Antibody Fv mutants against a bacterial Rieske 2Fe-2S domain-containing protein

The starting design is an antibody Fv: VH: EVQLQESGPSLVKPSQTLSLTCSVTGDSITSYYWSWIRKFPGNKLEYMGYISSKGSTYYHPSLKSRISITRDTSKNQYYLQLNSVTTEDTATYYCASYAPVVWGAGTTVTVSS VL: DIVLTQSPATLSVTPGDSVSLSCRASQSLKQFLHWYQQKSHESPRLLIKYIEFLMSGIPSRFSGSGSGTDFTLSINSVETEDFGMYFCQQDKDNQITFGGGTKLEIK

Its target is a bacterial Rieske 2Fe-2S domain-containing protein: MGKSRENKRKPPREGRTITVGRAESVPVGRGATVKMKDGSEIALFNVGGQFHAIENFCPHKGYPIADSRLYGNIVECEHHGWRFDVRNGECYTKAGCSLERFDVAIEDGWIRITI

Backbone model:
Amino acid sequence: MGKSRENKRKPPREGRTITVGRAESVPVGRGATVKMKDGSEIALFNVGGQFHAIENFCPHKGYPIADSRLYGNIVECEHHGWRFDVRNGECYTKAGCSLERFDVAIEDGWIRITI
Amino acid sequence: EVQLQESGPSLVKPSQTLSLTCSVTGDSITSYYWSWIRKFPGNKLEYMGYISSKGSTYYHPSLKSRISITRDTSKNQYYLQLNSVTTEDTATYYCASYAPVVWGAGTTVTVSS
Amino acid sequence: DIVLTQSPATLSVTPGDSVSLSCRASQSLKQFLHWYQQKSHESPRLLIKYIEFLMSGIPSRFSGSGSGTDFTLSINSVETEDFGMYFCQQDKDNQITFGGGTKLEIK
């Protein structure tokens, strides 16, 4: 049974690009956690070879979502069943609860995220 | 592993209030959303409503005037109250997780004089 | 309310047959269509979420397909343990409804 924890909400964007790892380190259909220096987290998902990044923060109680099951473009938080489209952060569970999306690029096999 | 068990009367008279309890073991009820679902004679399923991890509720519009879902976090239980029942409320009642993935065994309630 | 219409109401087959069960919605569901099985004297069991994604422990003979308003549950080579009720369920906009069910029974 996975243990829930509350995550810090991301601070305001600064427009910087960071390198987070190799593309092959995140298998298709899986997610990974990107930990930031300020303690906030980004959830990174590989959907059919395309990478998407959203806040690793379920708005309900701040639970991480990066390790939650991915159904195509939908990630579903196992604790409360909140549903998000990983491509754009849209929340299907409650209006107004969308997650911030981050631009992701693959450069020479490296994953780059603009924060 | 999360397990759910319904309890309550098997017979309720028309115009009375049907009250059921769902006992949850294996995790805290504040960790998930919880629902009530019923199956009528003839195998029709109706999603009655849910209670969120914070205690807020959603009710099916056809039941909204007479349904209440509540909880007691100290007992790790949540409850169904259905007012002013008629014979049309005769059904097997299930407690279940929100989505619903985990179901109780169900309890059959007959509404009859 | 979104209405889900399942057909046929009853499907009688011999073990080994392959079958398809239909679910039609009164409006587009996008991906928010799921399938449940209920055997006699058991609680419903989630088979498939989001049209096509098999839940853990569900045999690969089950599959789901469809889009928009038309959805299908397929069982390749029905086994004796597959007989029972099958329900589609939608939760678009978090308003949950079930279809009327299809009974799969032995011929």
């Amino acid at each position: 049974m996975g243990k829930s924890r509350e995550n810090k909400r991301k601070p305001p964007r600064e427009g910087r690009t960071i390198t987070v790892g190799r593309a092959e380190s995140v298998p298709v259909g899986r997610g990974a956690t990107v930990k930031m220096k300020d303690g906030s987290e980004i959830a990174l998902f590989n959907v059919g070879g395309q990478f998407h990044a959203i806040e690793n923060f379920c708005p309900h109680k701040g639970y991480p979502i990066a390790d939650s099951r991915l159904y195509g473009n939908i990630v579903e938080c196992e604790h409360h069943g909140w549903r998000f489209d990983v491509r754009n952060g849209e929340c299907y569970t409650k209006a107004g609860c969308s997650l911030e999306r981050f631009d992701v690029a693959i450069e020479d096999g490296w994953i780059r995220i603009t924060i | 592993e999360v397990q759910l068990q319904e309890s309550g009367p098997s017979l309720v008279k028309p115009s009375q209030t049907l009250s059921l309890t769902c006992s949850v073991t294996g995790d805290s009820i504040t960790s998930y959303y919880w629902s009530w679902i019923r199956k009528f004679p003839g195998n029709k399923l109706e999603y009655m409503g849910y209670i969120s991890s914070k205690g807020s509720t959603y009710y099916h519009p056809s039941l909204k005037s007479r349904i209440s879902i509540t909880r007691d976090t100290s007992k790790n239980q949540y409850y169904l109250q259905l007012n002013s029942v008629t014979t049309e409320d005769t059904a097997t009642y299930y407690c279940a997780s929100y989505a619903p993935v985990v179901w109780g065994a169900g309890t059959t309630v007959t509404v009859s004089s | 309310d979104i209405v889900l219409t399942q057909s046929p109401a009853t499907l009688s087959v011999t073990p080994g047959d392959s079958v398809s069960l239909s679910c039609r919605a009164s409006q587009s569901l996008k991906q928010f269509l799921h399938w449940y099985q209920q055997k006699s004297h058991e609680s419903p069991r989630l088979l498939i979420k989001y049209i096509e994604f098999l839940m853990s422990g569900i045999p690969s003979r089950f599959s789901g397909s469809g889009s928009g308003t038309d959805f299908t549950l397929s069982i390749n080579s029905v086994e004796t343990e597959d007989f029972g009720m099958y329900f589609c369920q939608q939760d678009k906009d978090n308003q949950i409804t079930f279809g009327g069910g299809t009974k799969l029974e032995i011929k």

All structures and effects on binding here are a prediction model's judgement of the interface, not measurements. Binder residues carry H: for the heavy chain or L: for the light, and target residues have no prefix. Numbering runs sequentially along each chain.

The heavy chain starts against the target's histidine-bearing loops. H:Y32 rests on H79 and H:Y33 on H60 and H80, while H:S53 and the backbone of H:S31 hydrogen-bond to H80. The light chain covers the strands, with L:Q31, L:F32, L:Y50 and L:F53 spread over a surface that includes Y71, I74 and Y92. L:K49 forms a salt bridge with E76, as L:D91 does with R83. L:N94 hydrogen-bonds to R83 and the T93 backbone, and the L:L54 backbone to R69.

The first mutant combines H:I29→V, L:D91→T and L:N94→D, and by the model it is less likely to bind than the start. L:T91 trades the salt bridge to R83 for a hydrogen bond, and L:D94 loses the asparagine's hold on R83 and T93. Neither residue at H:29 has a steady contact. The loss at L:94 is a plausible cause, though it is not isolated.

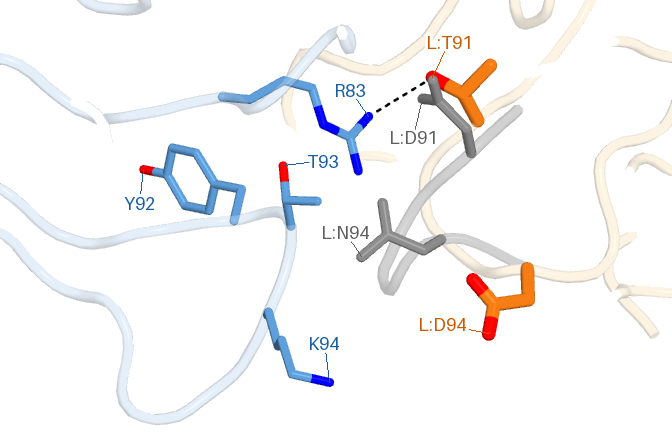
L:N94→D and L:D91→T near R83 and T93, with old side chains gray, new ones orange and target residues blue. Only one of the repeated predictions is pictured each time, with dashes for its possible hydrogen bonds; the text follows the consensus of the predictions, so the two can differ.

Together, H:Y33→I, H:S53→R and L:N94→H lower the predicted chance of binding. The isoleucine only grazes H80, where the tyrosine covered both H60 and H80. H:R53 lies against H79 without the serine's bond to H80, and L:H94 still touches T93 but makes none of the asparagine's hydrogen bonds.

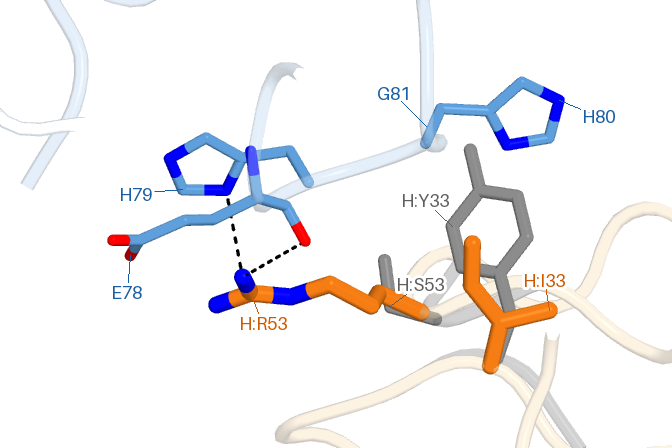
H:S53→R and H:Y33→I near H79 and H80, with the old binder laid onto the new pose.

With L:Q31→I alone, the model rates binding less likely. Both side chains sit against I74, and the H:T30 backbone even gains a bond to K61, so the contacts do not explain the result. The start remains the running best.

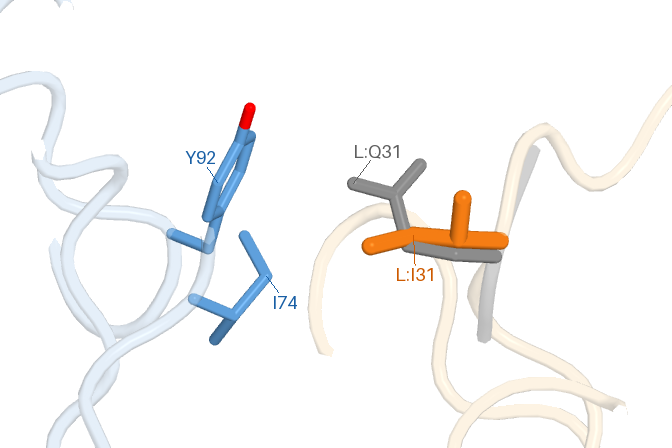
L:Q31→I beside I74 and Y92.

The mutant with H:Y33→S, H:S52→L and H:K54→D is more likely to bind, by the model, and becomes the running best. In CDR-H2, H:L52 meets T93 and K94, where serine had no steady partner. H:D54 forms a salt bridge with K94, whereas the lysine only skimmed H60. The small H:S33 gives up the tyrosine's histidine contacts and just reaches W82. Around them, H:S53 exchanges its H80 bond for contact with H60, H:T30 bonds to K61, H:Y98 settles on T93 and L:F32 leaves R83. A nonpolar group and an acid plausibly suit the long, positively charged K94, but the credit belongs to the set.

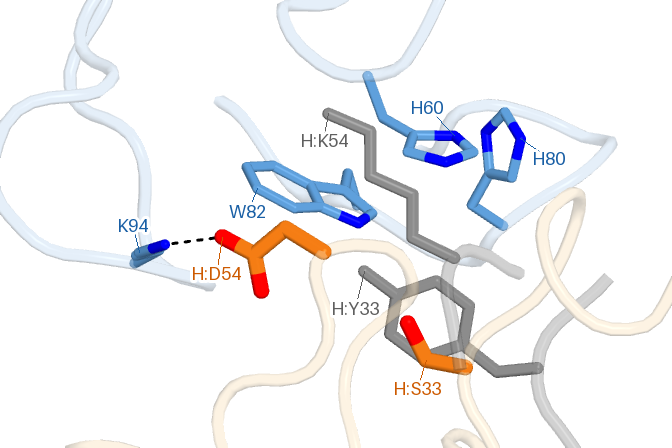
H:Y33→S and H:K54→D among H60, H80, W82 and K94.

On this background, L:D91→L in CDR-L3 makes predicted binding less likely. Leucine lies against R83 and bonds to it through the backbone, but cannot form the salt bridge. L:N94 loses its bonds to R83 and Y92, and L:L54 its bond to R69. Despite new heavy-chain contacts with W82 and R83, the arginine seems to need a polar partner here.

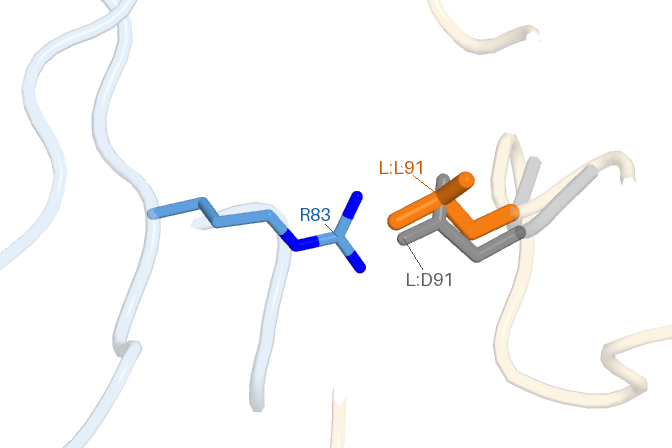
L:D91→L beside R83.

Pairing H:D54→N with H:Y98→K gives a mutant that the model finds less likely to bind. The neutral amide loses the K94 salt bridge and only brushes H60, while the lysine in CDR-H3 leaves T93 and scarcely reaches H80. H:L52 also comes off K94. Either replacement could be responsible.

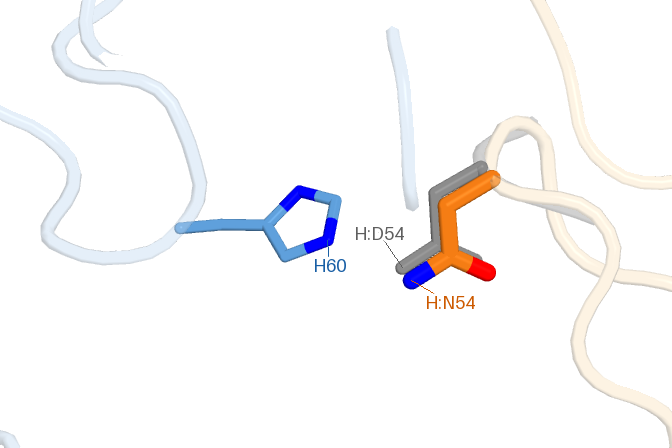
H:D54→N near H60, with the old binder laid onto the new pose.

For L:F32→M, L:M55→L and L:N94→Q, the computed likelihood of binding falls. Methionine keeps Y92 but loses I74, L:L55 drops faint contacts with R69 and Y71, and the longer amide at L:94 loses the bonds to R83, Y92 and T93. The pose shifts, bringing L:K30 into a salt bridge with E90 while heavy-chain contacts with H60, K61 and K94 break.

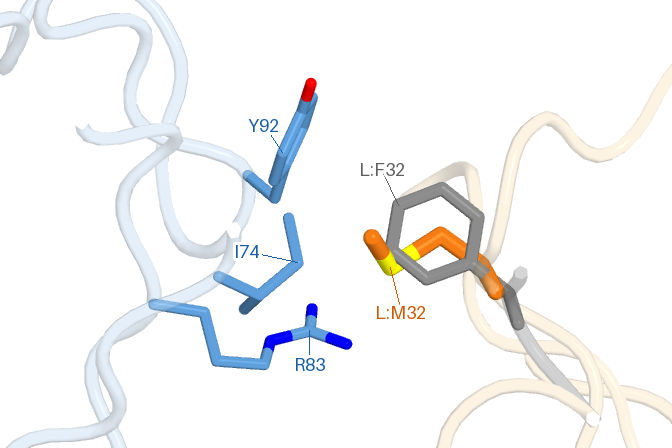
L:F32→M with I74, R83 and Y92.

L:F32→V by itself leaves the Fv less likely to bind in the model. The phenyl ring in CDR-L1 spans I74 and Y92, whereas valine reaches only Y92. L:K30 again pairs with E90, but contacts with K61, R69 and T93 are lost. A ring broad enough to cover both I74 and Y92 appears to matter.

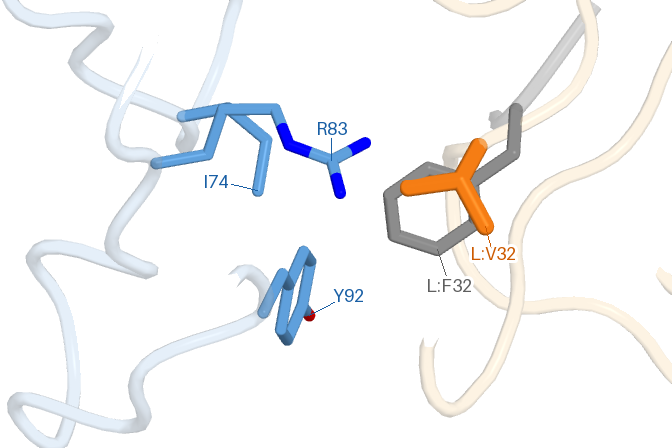
L:F32→V with I74, R83 and Y92.

A mutant carrying L:F53→Y and L:D91→L is predicted to be less likely to bind. The tyrosine stays on Y71 and hydrogen-bonds to the G72 backbone. Leucine again removes the R83 salt bridge, and the L:N94 bonds to R83 and Y92 go too. Since the leucine is unfavorable alone, this says little about the tyrosine.

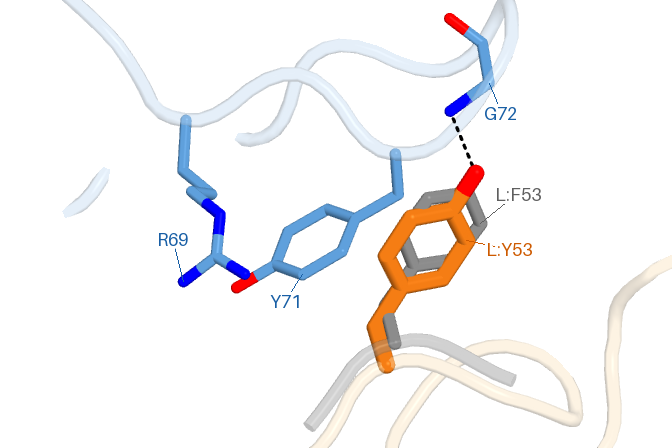
L:F53→Y near R69, Y71 and G72.

H:S31→G, in CDR-H1, reduces the modelled chance of binding. Serine's backbone bonds to H80, while glycine only grazes H79 and H80, and heavy-chain contacts with K61, T93 and K94 slip. Glycine has the same backbone groups, so its flexibility may be unsettling the loop.

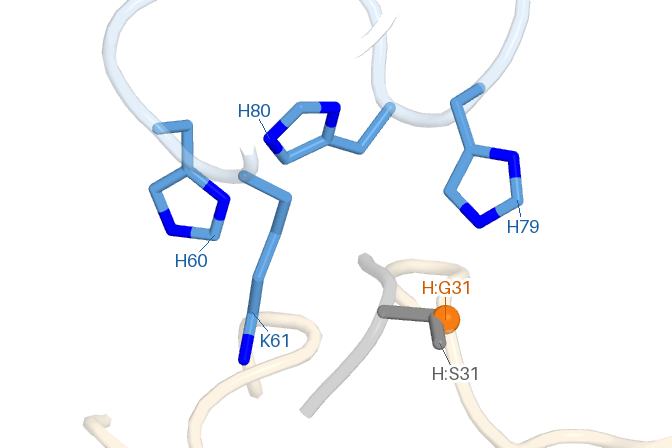
H:S31→G near H60, K61, H79 and H80.

H:P100→G, in CDR-H3, raises the modelled chance of binding and is carried forward. Neither residue has a steady target contact. Elsewhere H:L52 and H:D54 come to rest on W82, while L:N94 loses its Y92 bond and its packing against T93. The effect looks indirect, perhaps because removing the rigid proline lets the heavy chain seat differently.

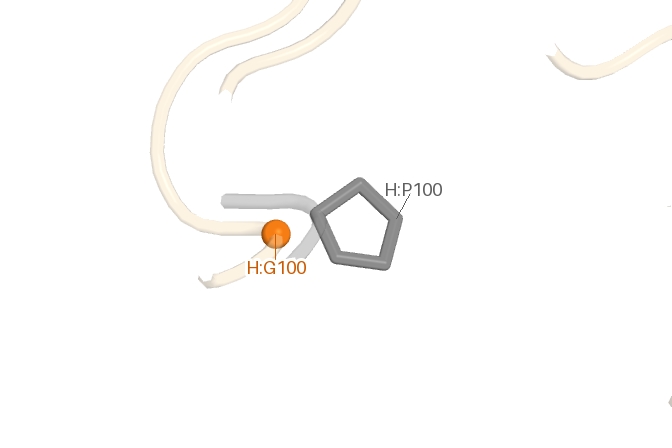
H:P100→G, with no target residue close enough to draw.

With L:D91→T and L:K92→V, binding is more likely by the model, and both join the running best. Threonine replaces the R83 salt bridge with side-chain and backbone hydrogen bonds. L:92 has no steady partner before or after, and on the other chain H:D27 and H:S31 pick up Y63. R83 evidently accepts a small neutral polar partner, which suggests the first mutant suffered from its other replacements or its background. The shares of threonine and valine remain unseparated.

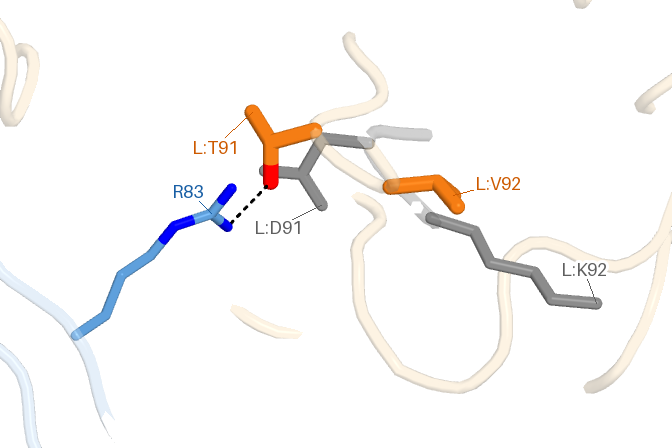
L:D91→T and L:K92→V near R83.

The combination of L:F32→Y and L:L54→F is far less likely to bind, according to the model. Tyrosine still covers I74 and Y92, and the L:54 backbone still bonds to R69. The losses are remote, as H:D27 and H:S31 leave Y63 and H:D54 leaves W82. The local contacts do not explain so large a drop.

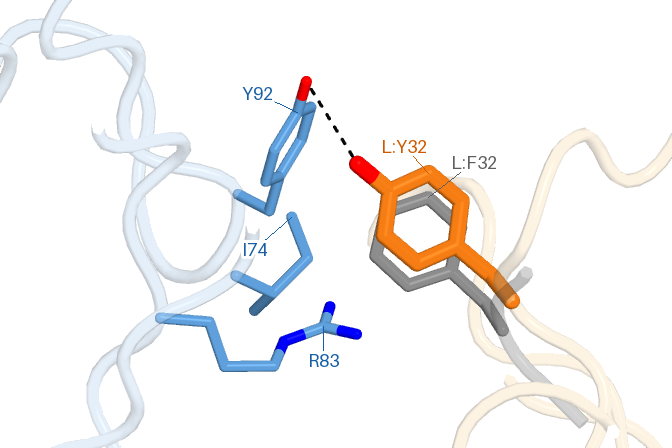
L:F32→Y with I74, R83 and Y92.

H:Y98→R, L:F53→L and L:T91→D make predicted binding much less likely. The tyrosine lay against G81 and T93, while arginine only skims H80 and G81. L:L53 keeps Y71 and L:D91 restores the R83 salt bridge, yet the pose shifts, and CDR-H1 loses Y63 and its hydrogen bond to H79. The missing ring at H:98 is a reasonable suspect.

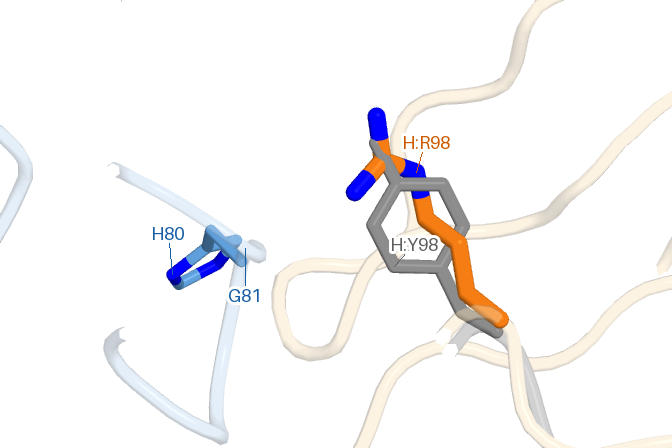
H:Y98→R near H80 and G81, with the old binder laid onto the new pose.

After H:S28→E and H:S31→W, the model calls binding less likely. Like the serine before it, H:E28 finds no steady partner. Tryptophan keeps Y63 and the backbone bond to H80 and adds K61, but H:D27 loses its bond to Y63. The extra bulk may disturb the loop, though the contacts give no clear answer.

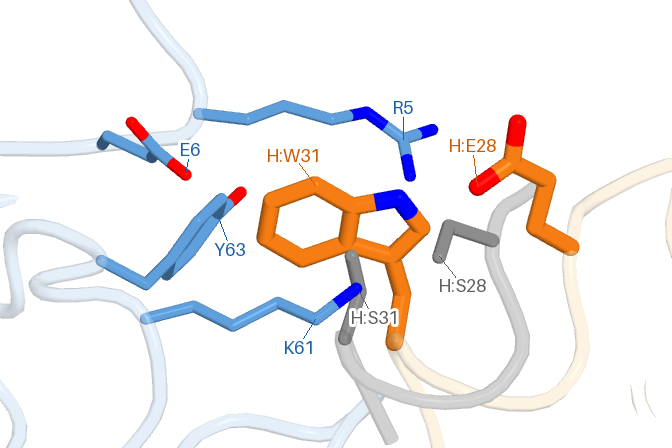
H:S31→W and H:S28→E with R5, E6, K61 and Y63.

Combining H:Y98→K with L:F32→V sharply cuts the computed likelihood of binding. The model cannot place this Fv reliably, so no new contacts can be read. The replacements remove one ring from G81 and T93 and another from I74 and Y92, plausibly costing each chain an anchor.

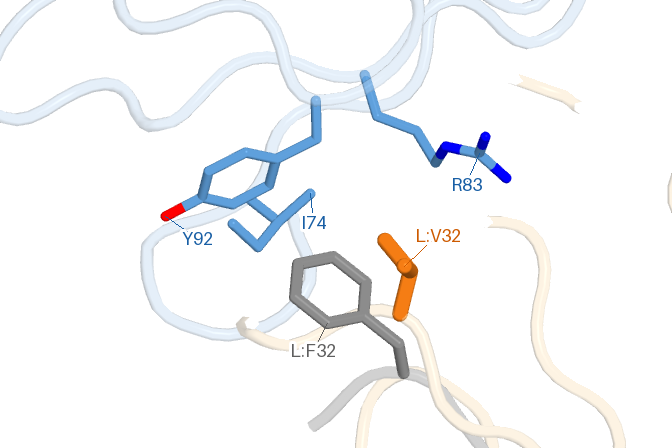
L:F32→V with I74, R83 and Y92.

The mutant with H:S53→A, H:Y98→K and L:L54→F comes out far less likely to bind in the prediction. Alanine touches H80 but lacks the hydroxyl that bonded to W82, and lysine holds neither G81 nor T93. L:F54 keeps the backbone bond to R69. The Fv moves, losing Y63 and the H:Y32 bond to H79.

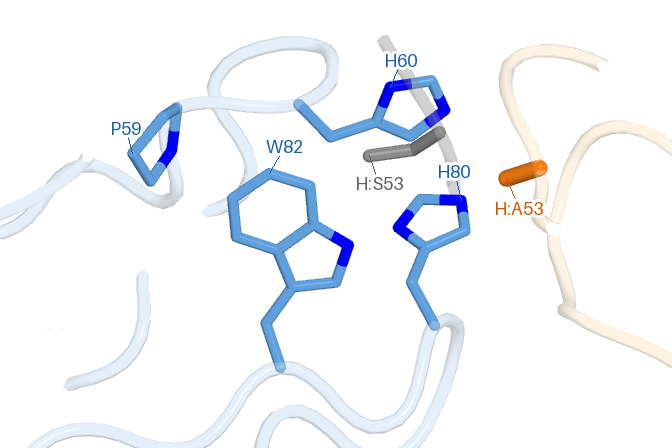
H:S53→A among P59, H60, H80 and W82.

With H:Y32→R, H:S56→Y and H:Y98→R, the model judges binding much less likely. H:R32 only brushes E78 and H79, where tyrosine both lay on H79 and bonded to it. H:Y56 loses the serine's bond to K94, and H:R98 hardly reaches G81. Contacts with Y63 and W82 also go, and each replacement could contribute.

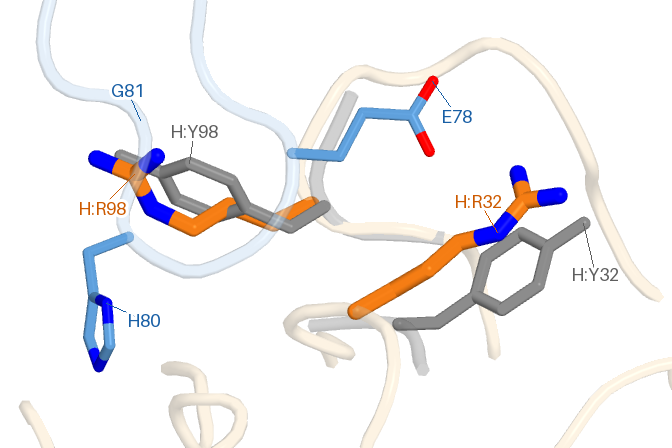
H:Y98→R and H:Y32→R near E78, H80 and G81, with the old binder laid onto the new pose.

The best design overall carries H:Y33→S, H:S52→L, H:K54→D, H:P100→G, L:D91→T and L:K92→V. By the model it is far more likely to bind than the start, and its interface is predicted with confidence.

Its sequence is: VH: EVQLQESGPSLVKPSQTLSLTCSVTGDSITSYSWSWIRKFPGNKLEYMGYILSDGSTYYHPSLKSRISITRDTSKNQYYLQLNSVTTEDTATYYCASYAGVVWGAGTTVTVSS VL: DIVLTQSPATLSVTPGDSVSLSCRASQSLKQFLHWYQQKSHESPRLLIKYIEFLMSGIPSRFSGSGSGTDFTLSINSVETEDFGMYFCQQTVDNQITFGGGTKLEIK

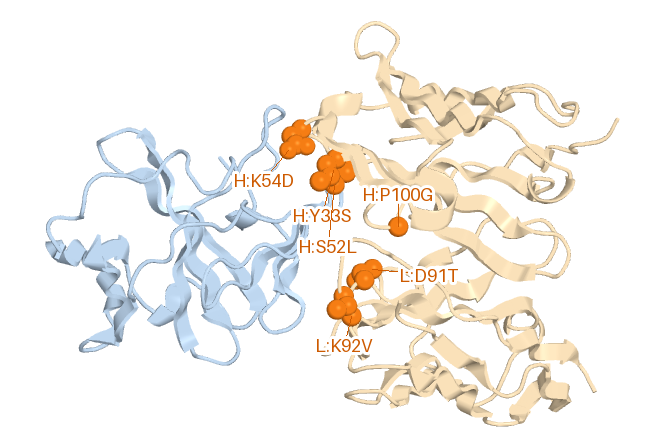
The whole final complex, with the target pale blue, the binder pale orange and side chains that differ from the start as orange spheres.

Against this target, the predictions favor aromatic anchors on both chains: H:Y98 on G81 and T93, H:Y32 on H79, and L:F32 across I74 and Y92. Only the last is tested by a lone replacement. L:Y50 and L:F53 cover Y71, beside the salt bridge from L:K49 to E76. Around W82 and K94, the favored set is a nonpolar H:L52, an acidic H:D54 and small hydroxyls at H:53 and H:56. R83 suits a small polar partner at L:91, either threonine or aspartate. Serines at H:31 and H:33 bond to the H80 backbone, H:D27 bonds to Y63, L:Q31 bonds to N73, and glycine is preferred to proline at H:100.

The predictions disfavor leucine at L:91, isoleucine at L:31, valine at L:32 and glycine at H:31. Every mutant with lysine or arginine at H:98, phenylalanine at L:54 or a replacement of L:N94 also fares worse, though always alongside other changes.